Client: What is the target, and where does the binder sit on it?

Consultant: It is an HTH dtxR-type domain-containing protein from Eubacteriales. The binder, a 115-residue nanobody, is modelled against a mostly helical surface with adjoining loops.

Client: These are the sequences, with the nanobody numbered sequentially rather than by an antibody scheme.

Target, possibly a single domain: MKSNESTENYLETILILSKEHPVVRSVDIADYLDFKKSSVSVAMKKLRENNDIEVSDEGYITLTESGFATARMIYERHVLISNWLISIGVDEKIAREDACRVEHALSKESFEIIKEHAKQEHRDIYETSKFEVNSSKIK

Starting nanobody: QVQLVESGGALVQPGGSLRLSCAASGFTLGYDILRWYRQAPGKEREWVAGMDGLTSSTSYEDSVKGRFTISRDDARNTVYLQMNSLKPEDTAVYYCNVLTPKNYWGQGTQVTVSS

Modelled complex:
Amino acid sequence: MKSNESTENYLETILILSKEHPVVRSVDIADYLDFKKSSVSVAMKKLRENNDIEVSDEGYITLTESGFATARMIYERHVLISNWLISIGVDEKIAREDACRVEHALSKESFEIIKEHAKQEHRDIYETSKFEVNSSKIK
Amino acid sequence: QVQLVESGGALVQPGGSLRLSCAASGFTLGYDILRWYRQAPGKEREWVAGMDGLTSSTSYEDSVKGRFTISRDDARNTVYLQMNSLKPEDTAVYYCNVLTPKNYWGQGTQVTVSS
């Protein structure tokens, strides 16, 4: 649960920050996650060594193709699972907490089937104007 | 091959409005992250607006909040930036950006706000 989930959480965070920041730096990640700068720095070194991110001379962090694929996968799962749980009556805070746990546990095959069933119901399961990742402090 | 083409830039008076378009070809806009940037002469390119293609949630740089709106039209495979209450400091070349596995940029469209 620890290393794979931790890696996935950092990659997801980089993707989320890319929506609002012209550049993403380690300090932005640390502020977002409320983690120590030193812990984030160690994590970024590992992600770079694994070819999931690139870091420019200025310290700007970008996702590689593999890092982006992972980040998008986790983010898509988080949004779909959270919104689905909310839509069937789960409290929003609990739904987000549960989504954070479930998003790392599903196989790719299982999630793709869940996604196809969600689309067949003709709901816009991803579109929630209130669904903001900044409320993901529960991670 | 992926191409983004911006259009709609013009000379407009302060207080006026413009709608910029960014037509995508070579791929279909999906759950990508959509962004608009601008660059004034002699300055660095700055982020203006973004849209999460998955959730459709939007975000804006502080100086344009309430005046600018990013949107998309899936039928036309196009991203828009509606700019209202334009000010001289909005004068810049505006760039469309799509983040998929790769960053794609348009060539830019000039917006000039001057009396």

How do they meet?

Consultant: In the nanobody's CDR1, Y31 rests on target R72, I33 lies against L15 and K19, and R35 hydrogen-bonds to the S18 backbone. In CDR2, D52 engages target K19 and Y75, while L54 and T55 cover the area around V79. In CDR3, L99 and P101 meet target F68. All structures and effects on binding here are computational predictions, not measurements. The reference is the best design so far, initially this one.

Client: Is predicted binding preserved, improved or reduced after the nanobody edit S56→G?

Consultant: Preserved. S56, in CDR2, only grazes target E127, and glycine makes no lasting contact. The serine side chain seems to contribute little, and the reference stays.

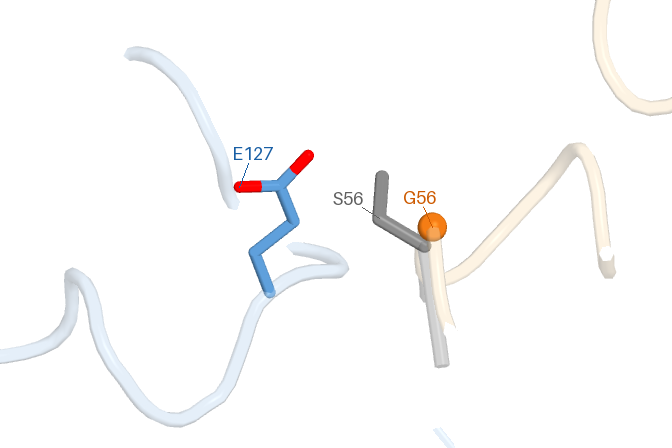
S56→G near target E127, with the old side chain gray, the new one orange and target residues blue. Throughout, dashed lines are the polar contacts of just the one model drawn; a bond that most other predictions lack is treated as absent in the text.

Client: Is the mutant with S57→Y and K102→H a poorer binder than the reference?

Consultant: Yes, it is predicted to be poorer. S57 in CDR2 has no stable partner, and K102 in CDR3 just brushes target E65. The mutant cannot be placed reliably, so contacts offer no explanation and neither edit can be singled out. Both are dropped.

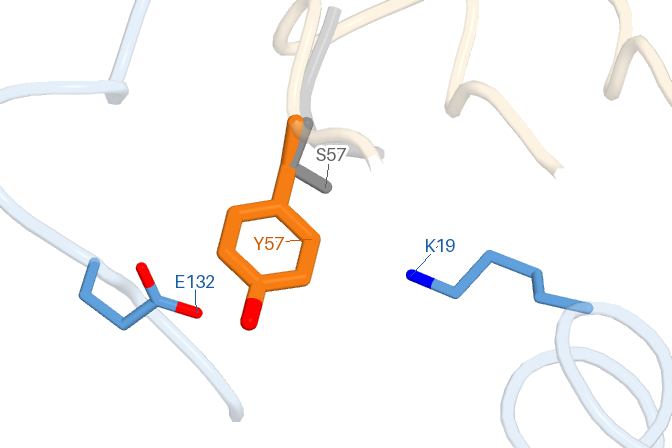
S57→Y with target K19 and E132.

Client: How do S56→T and S57→A together change affinity?

Consultant: They probably leave it unchanged, by the prediction. Threonine skims target E127 as serine does, and position 57 still has no regular contact. Small side chains appear interchangeable at this edge of CDR2. The reference stands.

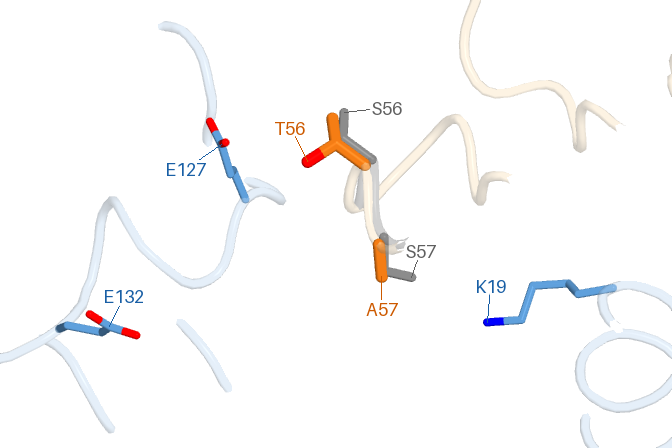
S56→T and S57→A with target K19, E127 and E132.

Client: Is the mutant with Y31→F and L99→D worse at binding?

Consultant: Yes, far worse in the prediction. In the reference, Y31 lies against target R72 and L99 against F68; the mutant has no trustworthy pose. Putting a charge in place of a leucine beside an aromatic ring could be costly, but the lost tyrosine hydroxyl is not tested separately. Neither edit is kept.

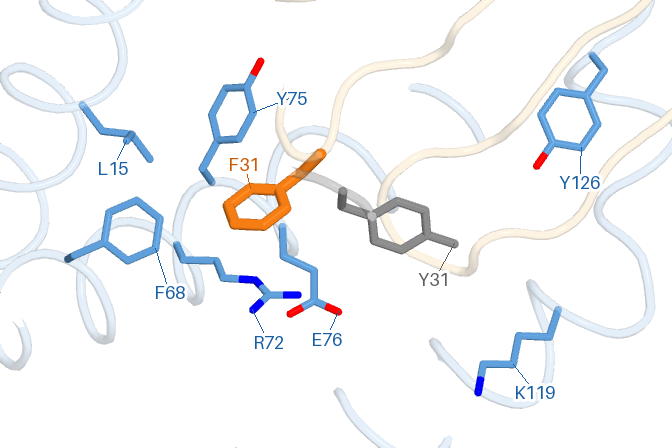
Y31→F with surrounding target residues, including R72, Y75 and E76.

Client: Can you tell me whether S57→L with T100→L improves affinity?

Consultant: No, predicted affinity drops sharply, and both are discarded. S57 has no steady partner, and T100 in CDR3 only skims target F68. The mutant's placement is uncertain. Both mutants with a large residue at 57 fall behind while the one with alanine holds level, which hints at crowding, but each carries a second edit.

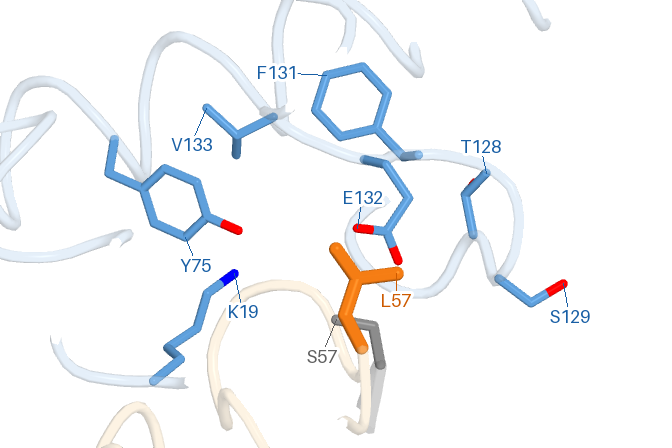
S57→L laid onto the earlier design's pose, with target residues including K19, Y75 and E132.

Client: How does the mutant with Y31→D and K102→N stack up against the reference?

Consultant: Far ahead of it on predicted binding. Where Y31 simply leans on target R72, D31 forms a salt bridge with it. N102 gives up the lysine's faint touch on E65. Elsewhere, nanobody T55 gains a backbone-to-backbone hydrogen bond with target T128, P101 reaches T64, and L99 moves from F68 to S18. Pairing an acid with the arginine is a plausible reason for the gain, though the edits are not separated. Both carry forward in the new reference.

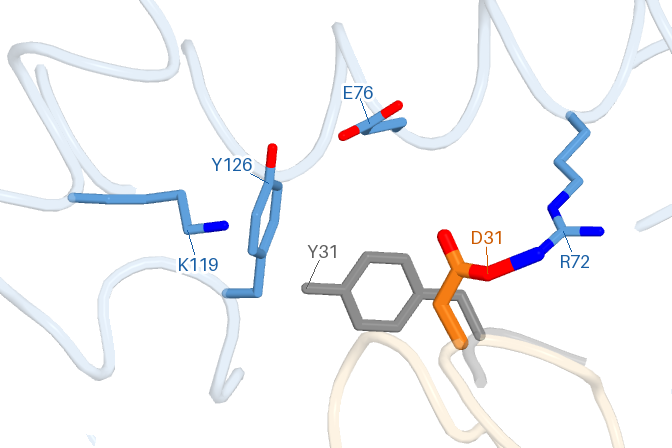
Y31→D with target R72, E76, K119 and Y126.

Client: What happens to binding with D32→M and S56→P?

Consultant: It is predicted to be greatly reduced. In the current reference, D32 in CDR1 also forms a salt bridge with target R72, and S56 rests against E127. The mutant has no dependable pose. Methionine cannot supply the charge, and proline may distort CDR2, so either could be responsible. Neither stays.

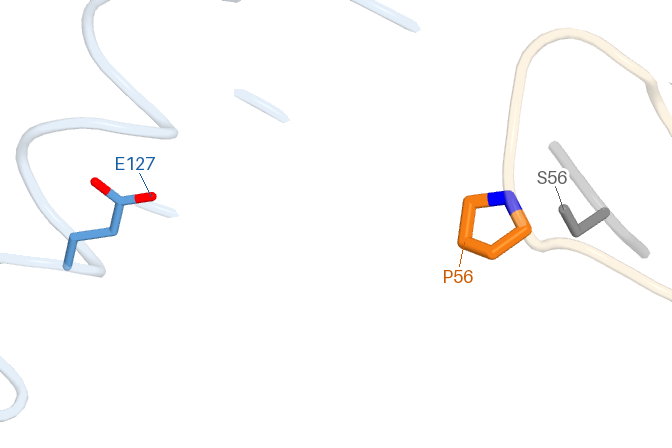
S56→P beside target E127.

Client: Does combining I33→L and S59→I make a poorer binder?

Consultant: Yes, a much poorer one is predicted. L33 lies against target K19 as I33 does, and in CDR2, I59 presses on E20, which serine only brushes. However, the nanobody loses the D32 salt bridge to R72 and the P101 contact with T64, and L99 slips from S18 back to F68. The altered shapes may shift how the nanobody sits, though the blame cannot be divided. The reference is unchanged.

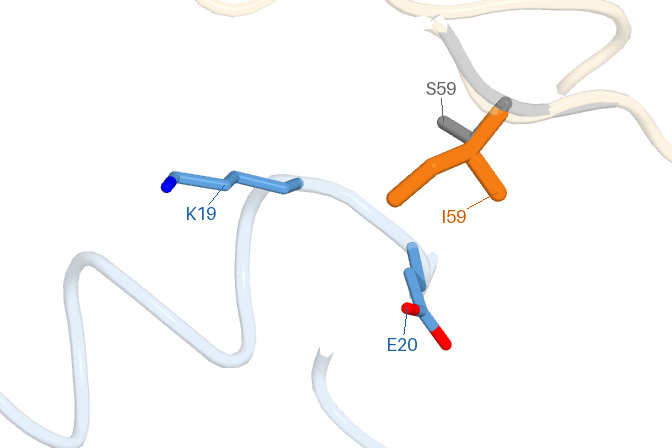
S59→I with target K19 and E20.

Client: What does R35→P do to affinity?

Consultant: It probably lowers it, according to the model. R35 reaches from CDR1 to hydrogen-bond with the backbone of target S18, whereas proline has no donor and only grazes K19. The D32 salt bridge to R72 also goes, although D31 gains a backbone hydrogen bond with that arginine. The long donor side chain seems useful, and R35 stays.

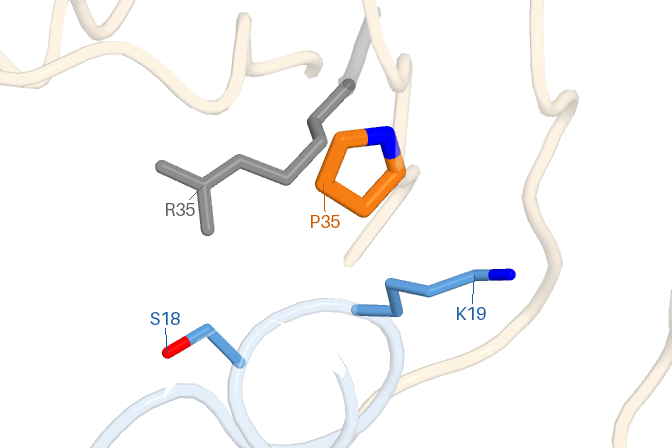
R35→P with target S18 and K19.

Client: Is the mutant with S56→Y and P101→I worse than the reference?

Consultant: Yes, its predicted binding is far worse. In the reference, S56 meets target E127, and P101 nestles against T64, E65 and F68. No convincing arrangement emerges for the mutant. Extra bulk in CDR2 or loss of the proline's rigidity in CDR3 could explain that, and both edits are dropped.

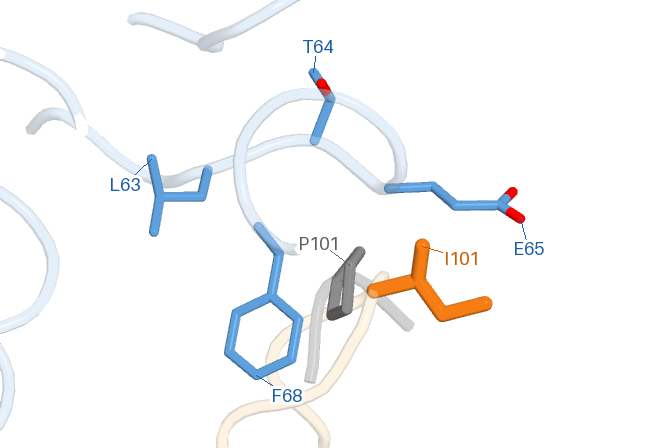
P101→I with target L63, T64, E65 and F68.

Client: Does D32→E improve affinity for the target?

Consultant: Yes, predicted affinity improves. Both acids form a salt bridge with target R72, and glutamate's extra methylene may let the pair meet more comfortably. The contacts alone don't show why it wins, since nanobody L54 loses its contact with V79 and T55 its backbone bond to T128. This mutant becomes the reference, carrying D31, E32 and N102.

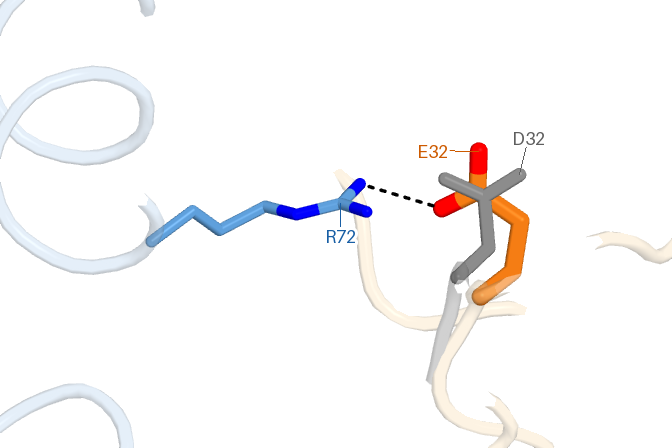
D32→E with target R72.

Client: How does L99→P compare with that reference?

Consultant: It is far behind in the prediction. L99 lies against target S18 and K19, while proline holds no steady contact. Nanobody S59 loses the hydrogen bond it now makes to E20, and P101 loses T64. New contacts, from R35 to the H21 backbone, T55 to T128 and T100 to F68, do not compensate. Leucine's nonpolar reach probably matters, which would also fit the mutant containing L99→D. The leucine stays.

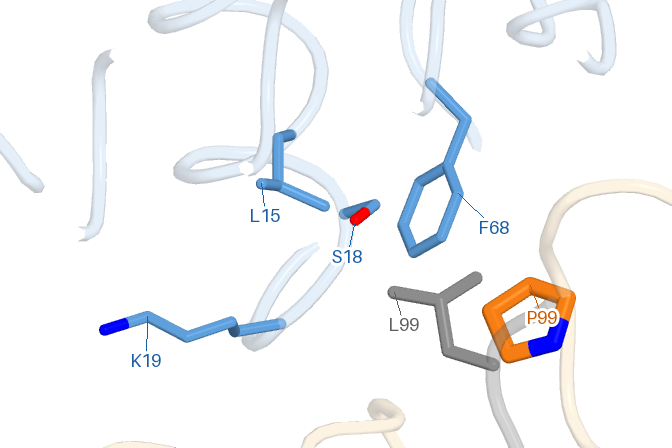
L99→P with target L15, S18, K19 and F68.

Client: Is binding preserved, improved or reduced with S59→Y?

Consultant: Reduced, as modelled. Serine hydrogen-bonds to target E20. Tyrosine instead bonds to K19 and lies against both residues, while nanobody L99 loses its contact with K19. The larger ring touches more of the target but may disturb the fit around that lysine. A preference for a small residue would also agree with the mutant containing S59→I. Serine is retained.

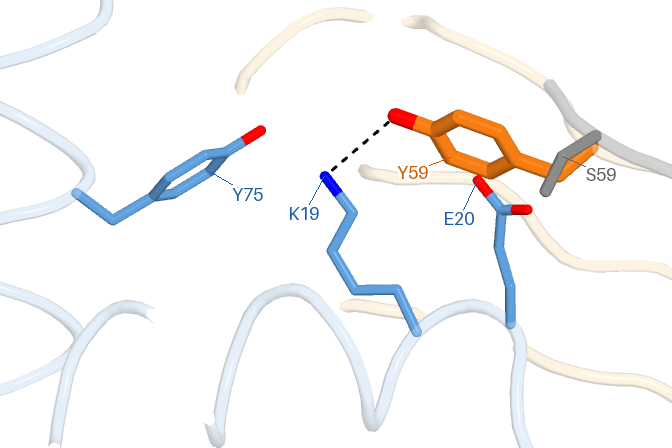
S59→Y with target K19, E20 and Y75.

Client: Is the P101→V mutant a poorer binder?

Consultant: Yes, it is expected to be far poorer. Proline's seat against target T64, E65 and F68 gives way to a complex with no reliable pose. This edit comes alone, so it shows that a similarly sized nonpolar residue is not enough. The ring probably shapes CDR3, consistent with the mutant containing P101→I. The reference keeps P101.

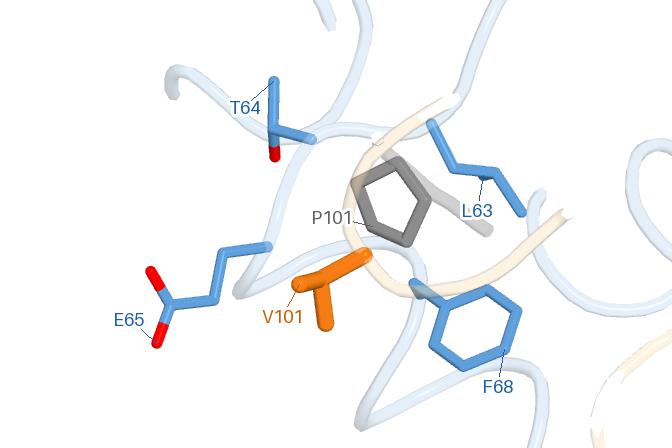
P101→V with target L63, T64, E65 and F68.

Client: How does T55→S change affinity?

Consultant: It probably lowers it, and by a large predicted margin. Serine still touches target V79, as threonine does, but neighboring nanobody L54 loses Y126. Threonine's methyl group may steady this CDR2 turn, although so small a change in contacts doesn't fully explain the drop. T55 stays.

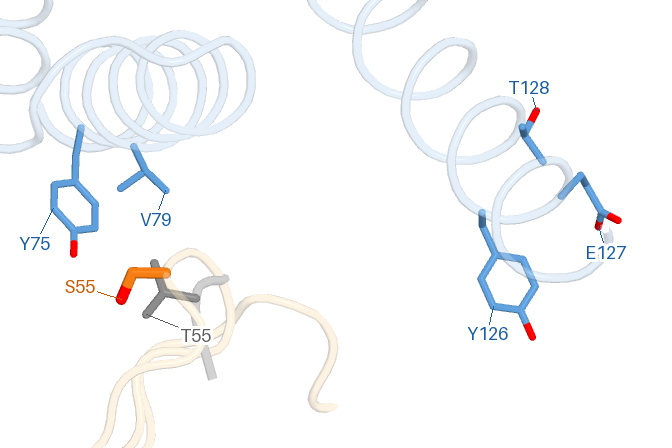
T55→S with target Y75, V79, Y126, E127 and T128.

Client: Is the mutant with D52→W and S59→H worse at binding?

Consultant: Yes, it is computed to be far worse. D52 fits against target K19 and Y75, forming a salt bridge with the first and a hydrogen bond with the second, while S59 bonds to E20. The mutant cannot be positioned with confidence. Tryptophan removes the charge and both edits add bulk, so either may contribute. Neither is kept.

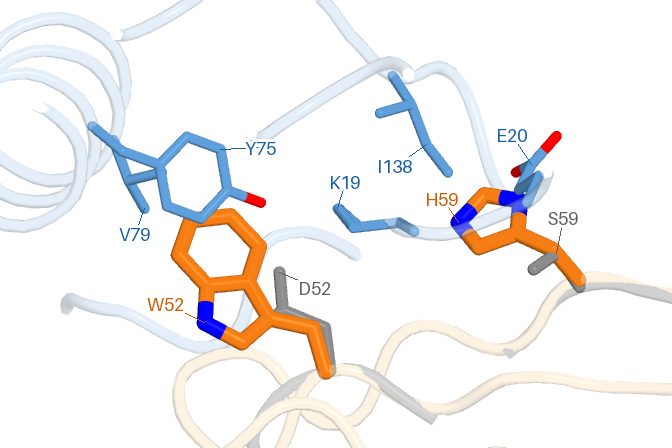
D52→W and S59→H laid onto the earlier design's pose, with target residues including K19, E20 and Y75.

Client: Which design comes out best overall?

Consultant: The one carrying Y31→D, D32→E and K102→N. It is predicted to bind far better than the start, with moderate confidence in its modelled interface.

Final nanobody: QVQLVESGGALVQPGGSLRLSCAASGFTLGDEILRWYRQAPGKEREWVAGMDGLTSSTSYEDSVKGRFTISRDDARNTVYLQMNSLKPEDTAVYYCNVLTPNNYWGQGTQVTVSS

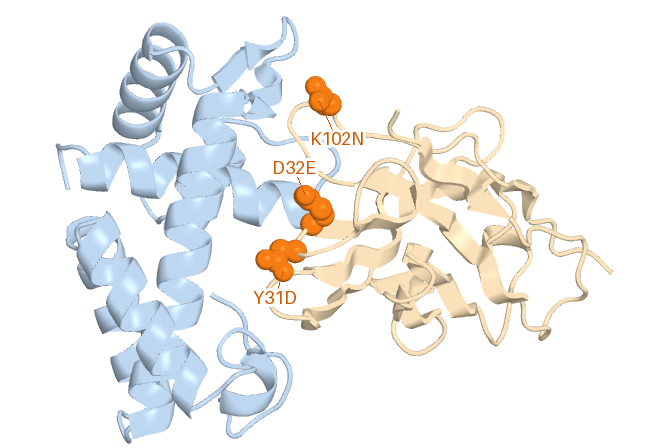
The whole final complex, with the target pale blue, the binder pale orange and side chains that differ from the start as orange spheres.

Client: So what does this target want from a binder?

Consultant: The predictions favor acidic CDR1 residues near target R72, with glutamate at 32 making the final salt bridge. Around target S18, K19 and E20, they favor a long hydrogen-bond donor at binder position 35, leucine at 99 and a small polar serine at 59. Binder D52 and I33 also engage K19, though neither is tested alone, and framework Y37 and W47 add contacts with target P22 and with K19 and E20, respectively.

Threonine is preferred at binder position 55 against target V79, beside L54 on Y75, E76 and Y126. Proline is preferred at 101 against T64, E65 and F68. Positions 56 and 57 tolerate small residues in the starting design. The predictions argue against proline at 35 or 99, bulk at 59, and even the mild-looking swaps T55→S and P101→V. Less certainly, because the evidence comes from paired edits, they also argue against large residues at 56 and 57 and against removing the acids at 32 and 52.